The starting design is a nanobody directed at an MPN domain-containing protein from Pontiella, possibly a single domain of it. All structures and effects on binding are computed and have not been tested experimentally.

Target sequence: MVLRLETELMVRESEIDGTLITSPEHVENCLGELKSAAQECFCLLAINAKQRLIEKHIVSLGTLTSALVHPREVFRCLLMCSAASVILVHNHPSGDPAPSAEDIKITRQLVSAGEIMGIKVLDHVILGETALSLREAGLVKF

Starting nanobody: QVQLVESGGGLVQVGGSLRLSCVVSGSSEDIYFMGWYRQAPGKRREMVADIYDSGLTIYAGSVKGRFTISRDNAKKTSYLQMNNVKPEDTGVYYCRLVSDDEYWGQGTQVTVSS

Backbone model:
């Protein structure tokens, strides 16, 4: 008789419960509380192959730099939850959703790393008074 | 060296219209987006409108439906059409350009009088 252990990756089914994420409005609904945060927060929405959210992860607090948001930290989190893809999210406490040049550089770096790691970066959404998608803005090739 | 020069500011009556222009001179760097910001006396600078390379536009809630941002890539110029202006629109209007670096103009005054 062979004893088999059922191994399951823990899937978070809390408030996000496999929500389908296809638009900046869906991101706003998932992370609306970031709009009122006093600091910039950089977050990951980890997504499975069916485009459903499986985890939210806060990577960094404070002004975004490539030193604080490094591919090794981002993809460590994504590998641990078995993400197929990811949406990058951060807020601008000023309310202005426009990206800085550094936001664009970090995004391009993470997109390139995702291609190598096999975890596609689908978009980067900046939350201000409104949400801005870098994909819709044409600022980065995803 | 990149330089931004705003023009078109001045005095305008409540309910009137004004068109601001921002001409970019210098570098042939890729422009990611351009925008218009404003600052009233004693207040911090706030976003008014942005226009991205894709043609996507974003407006502050206070100006949406009244102001229109556009750009002419051949002339390296961004425009802000201000319609139905209100006293609250009074301030110095700054052009912003974002590429590998960020650039600002020196500003143009807009004054809305009754």
């Amino acid at each position: 008789m062979v004893l088999r252990l059922e191994t399951e990756l823990m899937v978070r089914e809390s408030e996000i419960d496999g929500t389908l994420i296809t638009s900046p409005e869906h991101v706003e609904n998932c992370l609306g509380e970031l709009k009122s945060a006093a600091q910039e927060c950089f977050c990951l929405l980890a997504i499975n192959a069916k485009q459903r959210l499986i985890e939210k992860h806060i990577v960094s607090l404070g002004t975004l730099t490539s030193a604080l948001v490094h591919p090794r930290e981002v993809f460590r989190c994504l590998l641990m939850c078995s993400a197929a893809s990811v949406i990058l999210v951060h807020n601008h406490p000023s309310g202005d959703p426009a990206p800085s040049a550094e936001d664009i550089k970090i995004t391009r770096q993470l997109v390139s790393a995702g291609e190598i790691m096999g975890i596609k970066v689908l978009d980067h959404v900046i939350l201000g008074e409104t949400a801005l998608s870098l994909r819709e803005a044409g600022l980065v090739k995803f | 060296q990149v330089q931004l020069v705003e023009s078109g500011g001045g005095l305008v009556q409540v309910g009137g219209s004004l068109r601001l222009s921002c001409v970019v001179s210098g570098s042939s760097e890729d422009i990611y987006f351009m925008g218009w910001y404003r600052q009233a006396p004693g207040k911090r600078r706030e976003m008014v409108a942005d226009i991205y390379d894709s043609g996507l536009t974003i407006y502050a809630g206070s100006v949406k439906g009244r102001f229109t941002i556009s750009r002419d890539n051949a002339k390296k110029t961004s425009y802000l059409q201000m319609n139905n202006v209100k006293p609250e629109d009074t301030g110095v209007y700054y052009c912003r350009l974002v590429s590998d670096d960020e650039y600002w103009g020196q500003g143009t005054q807009v004054t809305v009088s009754s």

Numbering is sequential along each chain, not by an antibody scheme. In CDR1, the binder's Tyr32 lies against target Ile104, Arg108 and Leu139, and Phe33 against target Ala98, Pro99 and Leu139. CDR2 covers target Leu132, Glu136 and Ala137. Binder Tyr37, Met47 and Arg96 meet target Asp96, with the like-charged binder Asp50 nearby. Every replacement is made in the binder and compared with the working design, the best so far.

## Round 1

Changing serine 99 to leucine in CDR3 is expected to make little difference. Serine only grazes target Ala101, and leucine finds no consistent partner, so the added hydrophobic bulk appears to go unused.

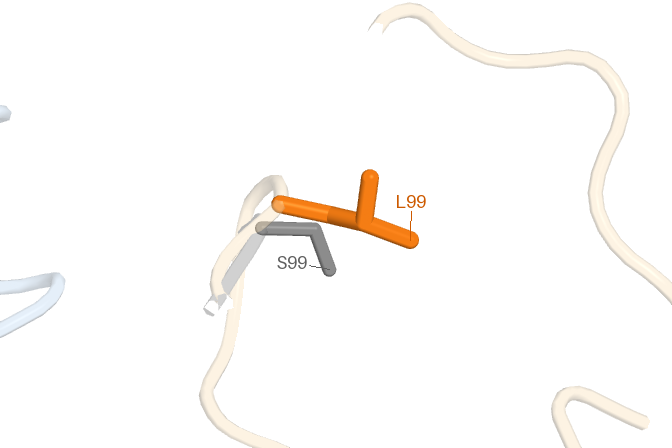
Serine 99 to leucine, with no target residue near enough to draw; close-ups show old side chains in gray, new ones in orange and target residues in blue. In every panel, a dashed line is a polar contact in that particular model; a bond that most other predictions lack is treated as absent in the text.

## Round 2

Three CDR2 replacements, tyrosine 52 to phenylalanine, serine 54 to aspartate and isoleucine 58 to tyrosine, are together expected to hurt greatly. No reliable complex emerges, so the cause is uncertain. Serine donates hydrogen bonds to the backbone of target Glu136 and Ala137, which a charged aspartate side chain cannot do.

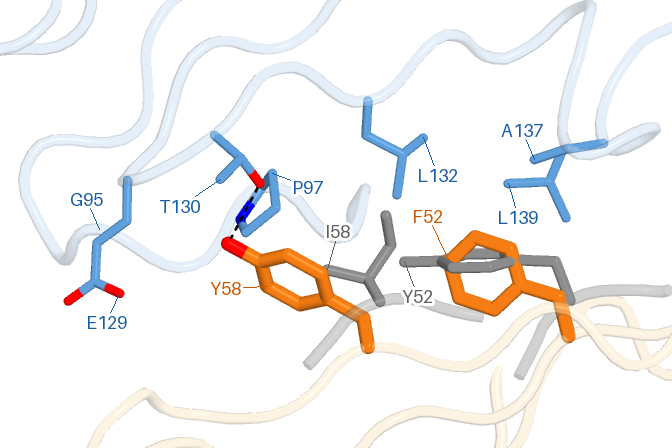
Tyrosine 52 to phenylalanine and isoleucine 58 to tyrosine, with target Pro97, Leu132, Ala137 and Leu139.

## Round 3

Replacing CDR3's arginine 96 with serine leaves predicted binding about the same. The salt bridge to target Asp96 disappears with nothing in its place, suggesting that it contributes little.

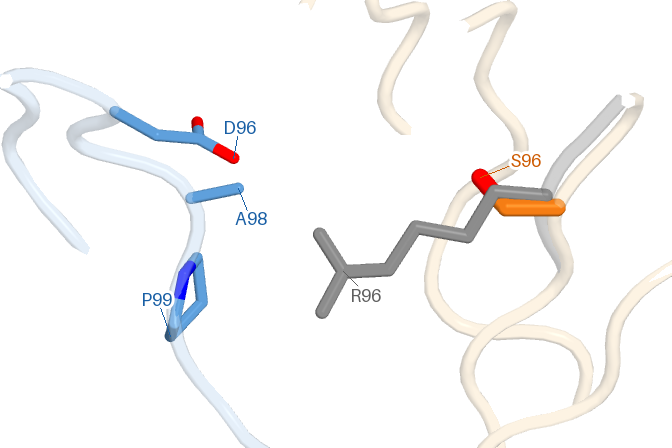
Arginine 96 to serine, with target Asp96, Ala98 and Pro99.

## Round 4

Tyrosine 32 to aspartate is expected to be neutral. Aspartate still touches target Ile104 and Leu139 but loses the ring's packing and hydrogen bond with Arg108. Those contacts seem dispensable.

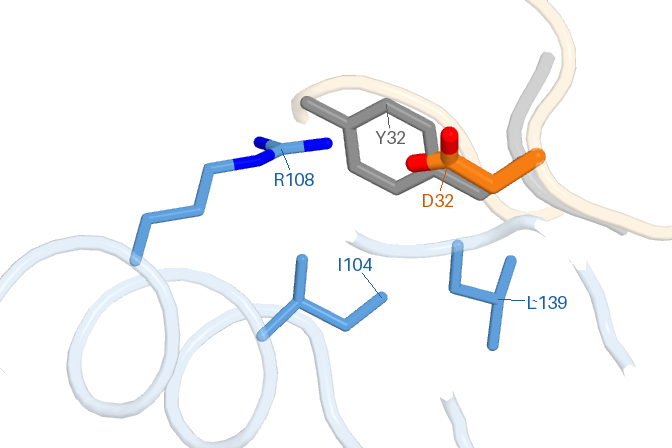
Tyrosine 32 to aspartate, with target Ile104, Arg108 and Leu139.

## Round 5

Tyrosine 52 to phenylalanine, aspartate 53 to asparagine and aspartate 100 to glutamate are jointly expected to help, and all three enter the working design. In CDR3, aspartate only skims target Ala101 and Lys105, whereas the longer glutamate forms a salt bridge with Arg108. Phenylalanine loses target Pro99 but keeps the hydrophobic patch of Leu132, Ala137 and Leu139. Asparagine removes a negative charge beside target Ala137. The individual contributions are not separated.

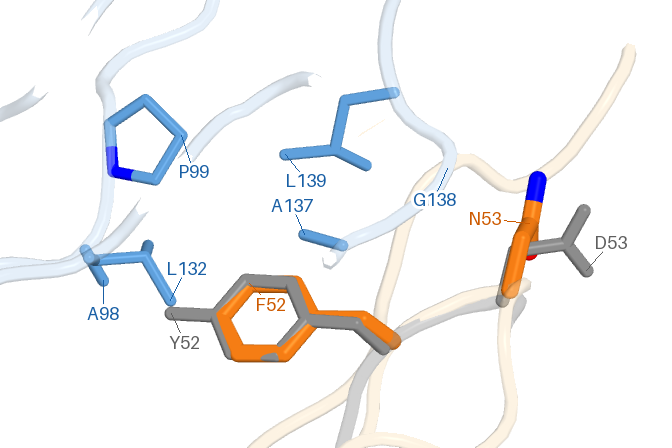
Tyrosine 52 to phenylalanine and aspartate 53 to asparagine, with target Leu132, Ala137, Gly138 and Leu139.

## Round 6

Combining phenylalanine 52 to tryptophan, leucine 56 to valine and glutamate 100 to aspartate is expected to hurt severely. The model cannot place this binder with confidence. Tryptophan may crowd the hydrophobic patch, while the shorter side chains may fall short of target Ala137 and Arg108.

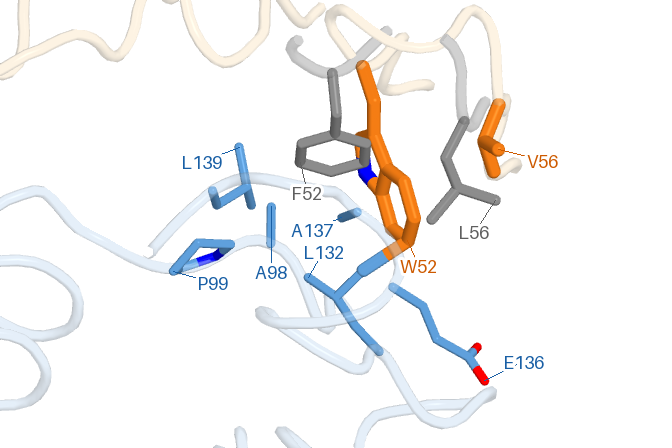
Phenylalanine 52 to tryptophan and leucine 56 to valine, with target Leu132, Glu136, Ala137 and Leu139.

## Round 7

Glutamate 29 to aspartate in CDR1 is expected to help and is carried forward. Glutamate has no stable partner, but aspartate forms a salt bridge with target Arg108. Binder Tyr32 leaves target Ile104 and Arg108, binder Ile31 settles on target Leu139, and binder Asn53 gains hydrogen bonds to the backbone of target Ala137 and Gly138. With charge unchanged, the benefit probably comes from geometry.

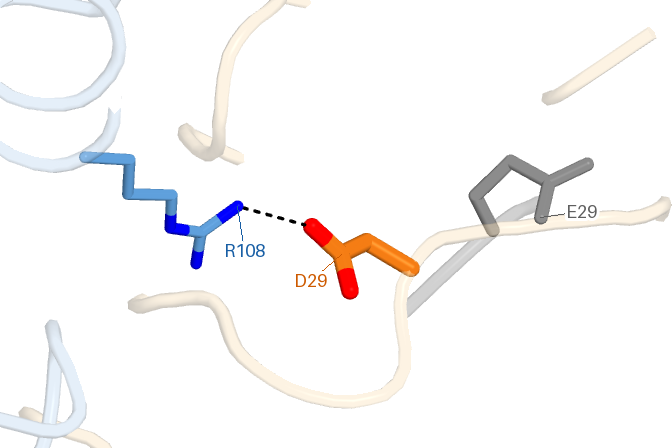
Glutamate 29 to aspartate, with target Arg108.

## Round 8

On its own, returning glutamate 100 to aspartate is expected to hurt. Glutamate rests against target Lys105 and pairs with Arg108, while aspartate only brushes them. Binder Tyr32 moves back, and the new contacts of binder Ile31 and Asn53 vanish. The extra methylene seems to make these basic residues easier to reach.

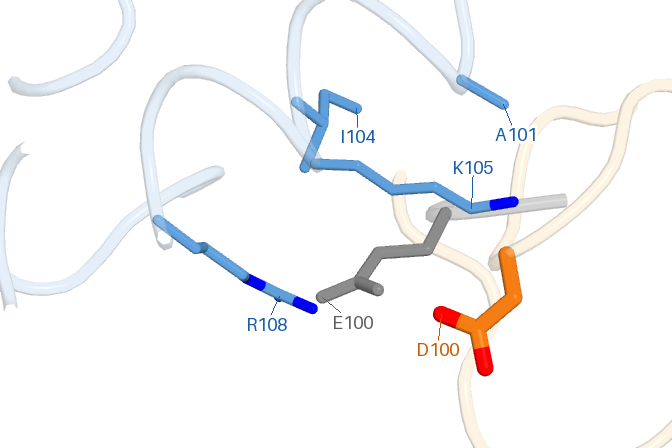
Glutamate 100 to aspartate, with target Ala101, Ile104, Lys105 and Arg108.

## Round 9

Aspartate 101 to methionine in CDR3 is also expected to hurt. Both side chains merely graze target Ala101, so direct contacts do not explain the result. The effect may be indirect, since binder Ile31 again leaves target Leu139 and binder Asn53 loses its hydrogen bonds.

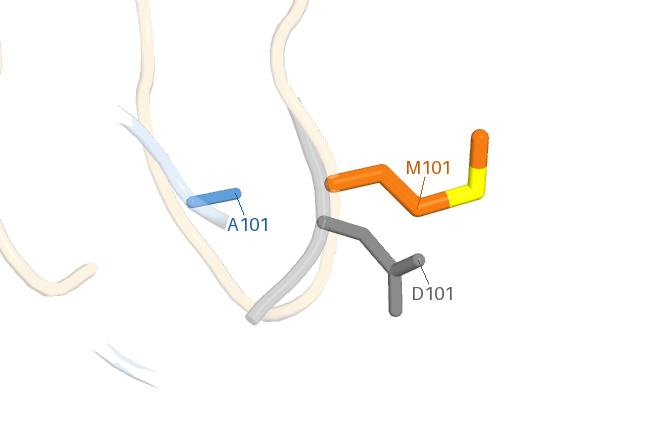
Aspartate 101 to methionine, with target Ala101.

## Round 10

Together, isoleucine 31 to valine, phenylalanine 52 to tyrosine and glutamate 100 to aspartate are expected to hurt. Valine still meets target Leu139, and tyrosine holds the hydrophobic patch but loses Ala98. Aspartate here keeps the salt bridge to target Arg108 and adds a hydrogen bond to Lys105, so that bridge alone does not account for the preference for glutamate.

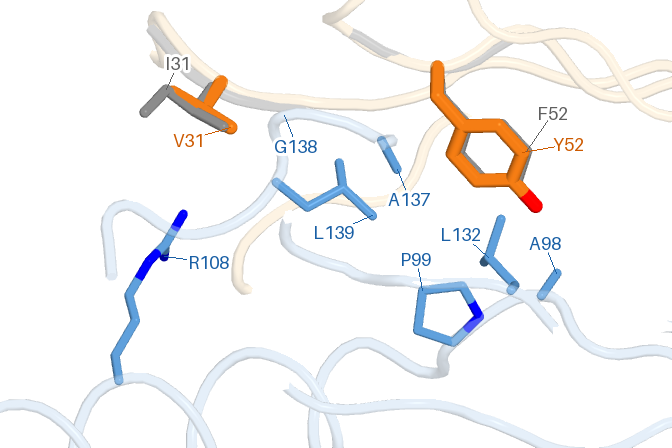
Phenylalanine 52 to tyrosine and isoleucine 31 to valine, with target Ala98, Arg108, Leu132 and Leu139.

## Round 11

Isoleucine 31 to threonine has no clear predicted effect, and isoleucine stays. Packing on target Leu139 gives way to a hydrogen bond with Arg108, apparently an even trade.

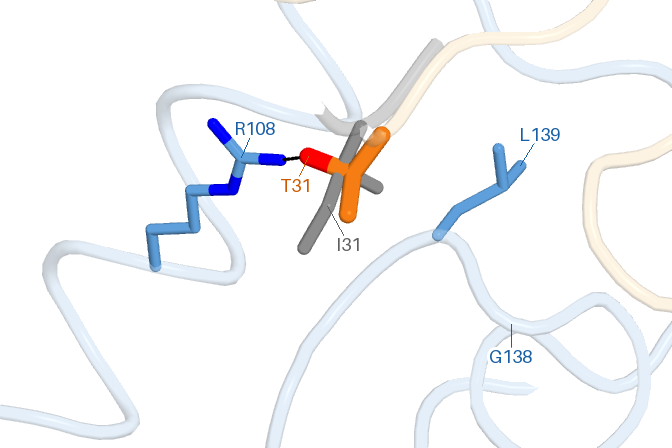
Isoleucine 31 to threonine, with target Arg108, Gly138 and Leu139.

## Round 12

The combination of aspartate 29 to tyrosine, isoleucine 31 to alanine and isoleucine 58 to tryptophan is expected to hurt badly. The resulting pose is too uncertain to interpret. The replacements remove an acidic partner of target Arg108, trim the side chain on Leu139 and add bulk near Pro97 and Leu132, any of which could contribute.

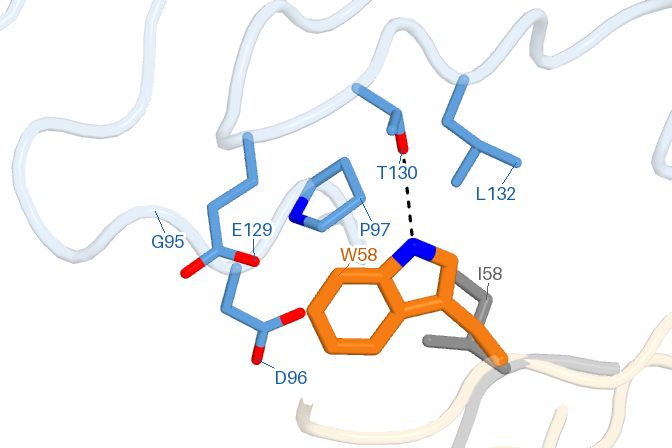
Isoleucine 58 to tryptophan, with target Pro97, Glu129, Thr130 and Leu132.

## Round 13

Phenylalanine 52 to valine, aspartate 101 to serine and glutamate 102 to glutamine are expected to hurt substantially as a set. No dependable binding mode is found. Valine is probably too small to span target Ala98, Leu132, Ala137 and Leu139, although the loss of two CDR3 charges near target Ala101 may also matter.

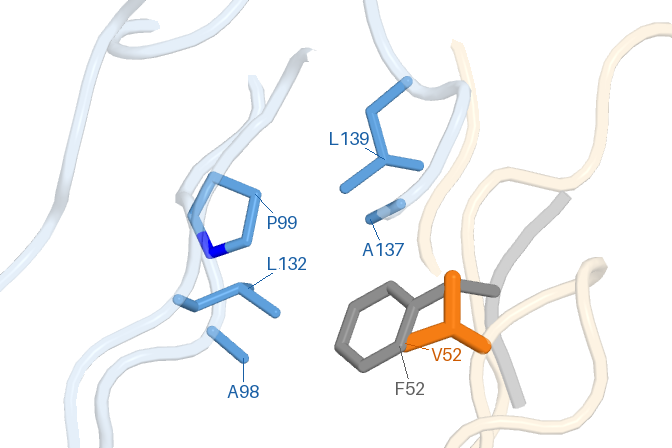
Phenylalanine 52 to valine, with target Ala98, Leu132, Ala137 and Leu139.

## Round 14

With aspartate 29 to leucine, serine 54 to asparagine and glutamate 100 to aspartate, predicted binding is roughly unchanged, and the working design stands. Both salt bridges to target Arg108 go. Asparagine keeps the hydrogen bond to target Glu136 but loses those to Ala137. Binder Tyr32 returns to target Ile104 and Arg108, but it also does so in round 8, so the contacts leave this tolerance unexplained.

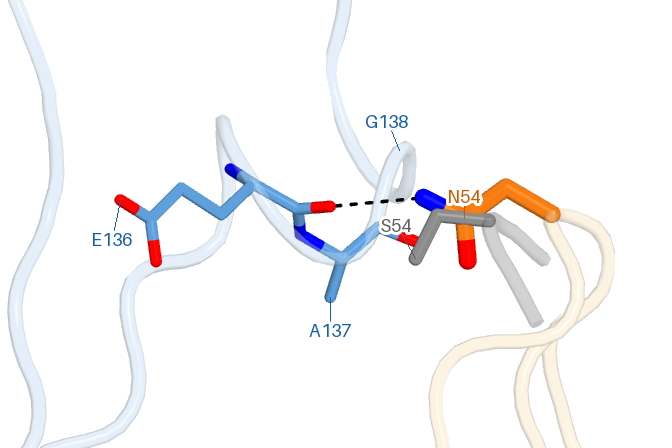
Serine 54 to asparagine, with target Glu136, Ala137 and Gly138.

## Round 15

Changing serine 54 to phenylalanine, serine 99 to glycine and glutamate 102 to leucine is expected to hurt sharply. The binder has no well-defined position on the target. Phenylalanine cannot supply serine's side-chain hydrogen bonds and may crowd target Glu136 and Ala137. The other two positions barely reach the target, though glycine could loosen CDR3.

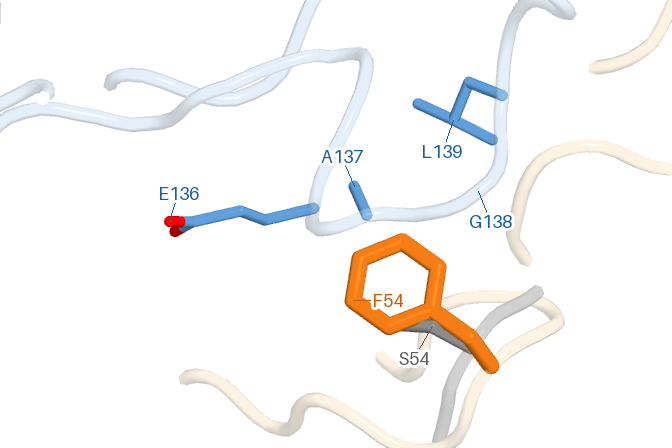
Serine 54 to phenylalanine, overlaid on the earlier design's pose, with target Glu136, Ala137, Gly138 and Leu139.

## Final design and target preferences

The best design overall comes from round 7 and carries Asp29, Phe52, Asn53 and Glu100. Its predicted binding is far better than that of the start, with moderate confidence in the modeled interface.

Final nanobody: QVQLVESGGGLVQVGGSLRLSCVVSGSSDDIYFMGWYRQAPGKRREMVADIFNSGLTIYAGSVKGRFTISRDNAKKTSYLQMNNVKPEDTGVYYCRLVSEDEYWGQGTQVTVSS

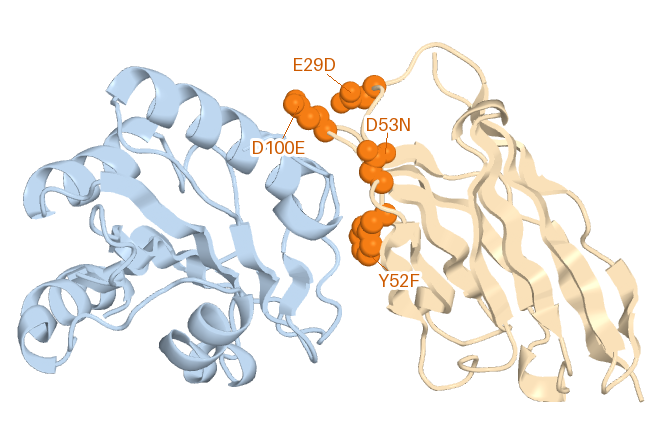
The final complex, with the target in pale blue, the binder in pale orange and side chains that differ from the start as orange spheres.

The predictions favor three features. First, binder Phe33 and Phe52 cover the hydrophobic surface of target Ala98, Pro99, Leu132, Ala137 and Leu139. Binder Ile31 joins them, though threonine serves about as well. Second, compact polar residues, binder Asn53 and Ser54, hydrogen-bond to the target backbone from Glu136 to Gly138. Third, binder Asp29 and Glu100 pair with target Arg108. At each of these two positions the chosen acid outperforms the other, although one variant lacking both salt bridges is tolerated.

The models also favor keeping binder Asp101 over methionine, while the salt bridge to target Asp96 appears optional. Tryptophan or valine at binder position 52, aspartate or phenylalanine at 54, and large aromatics at 58 are best avoided, with the caveat that each is tested only alongside other replacements.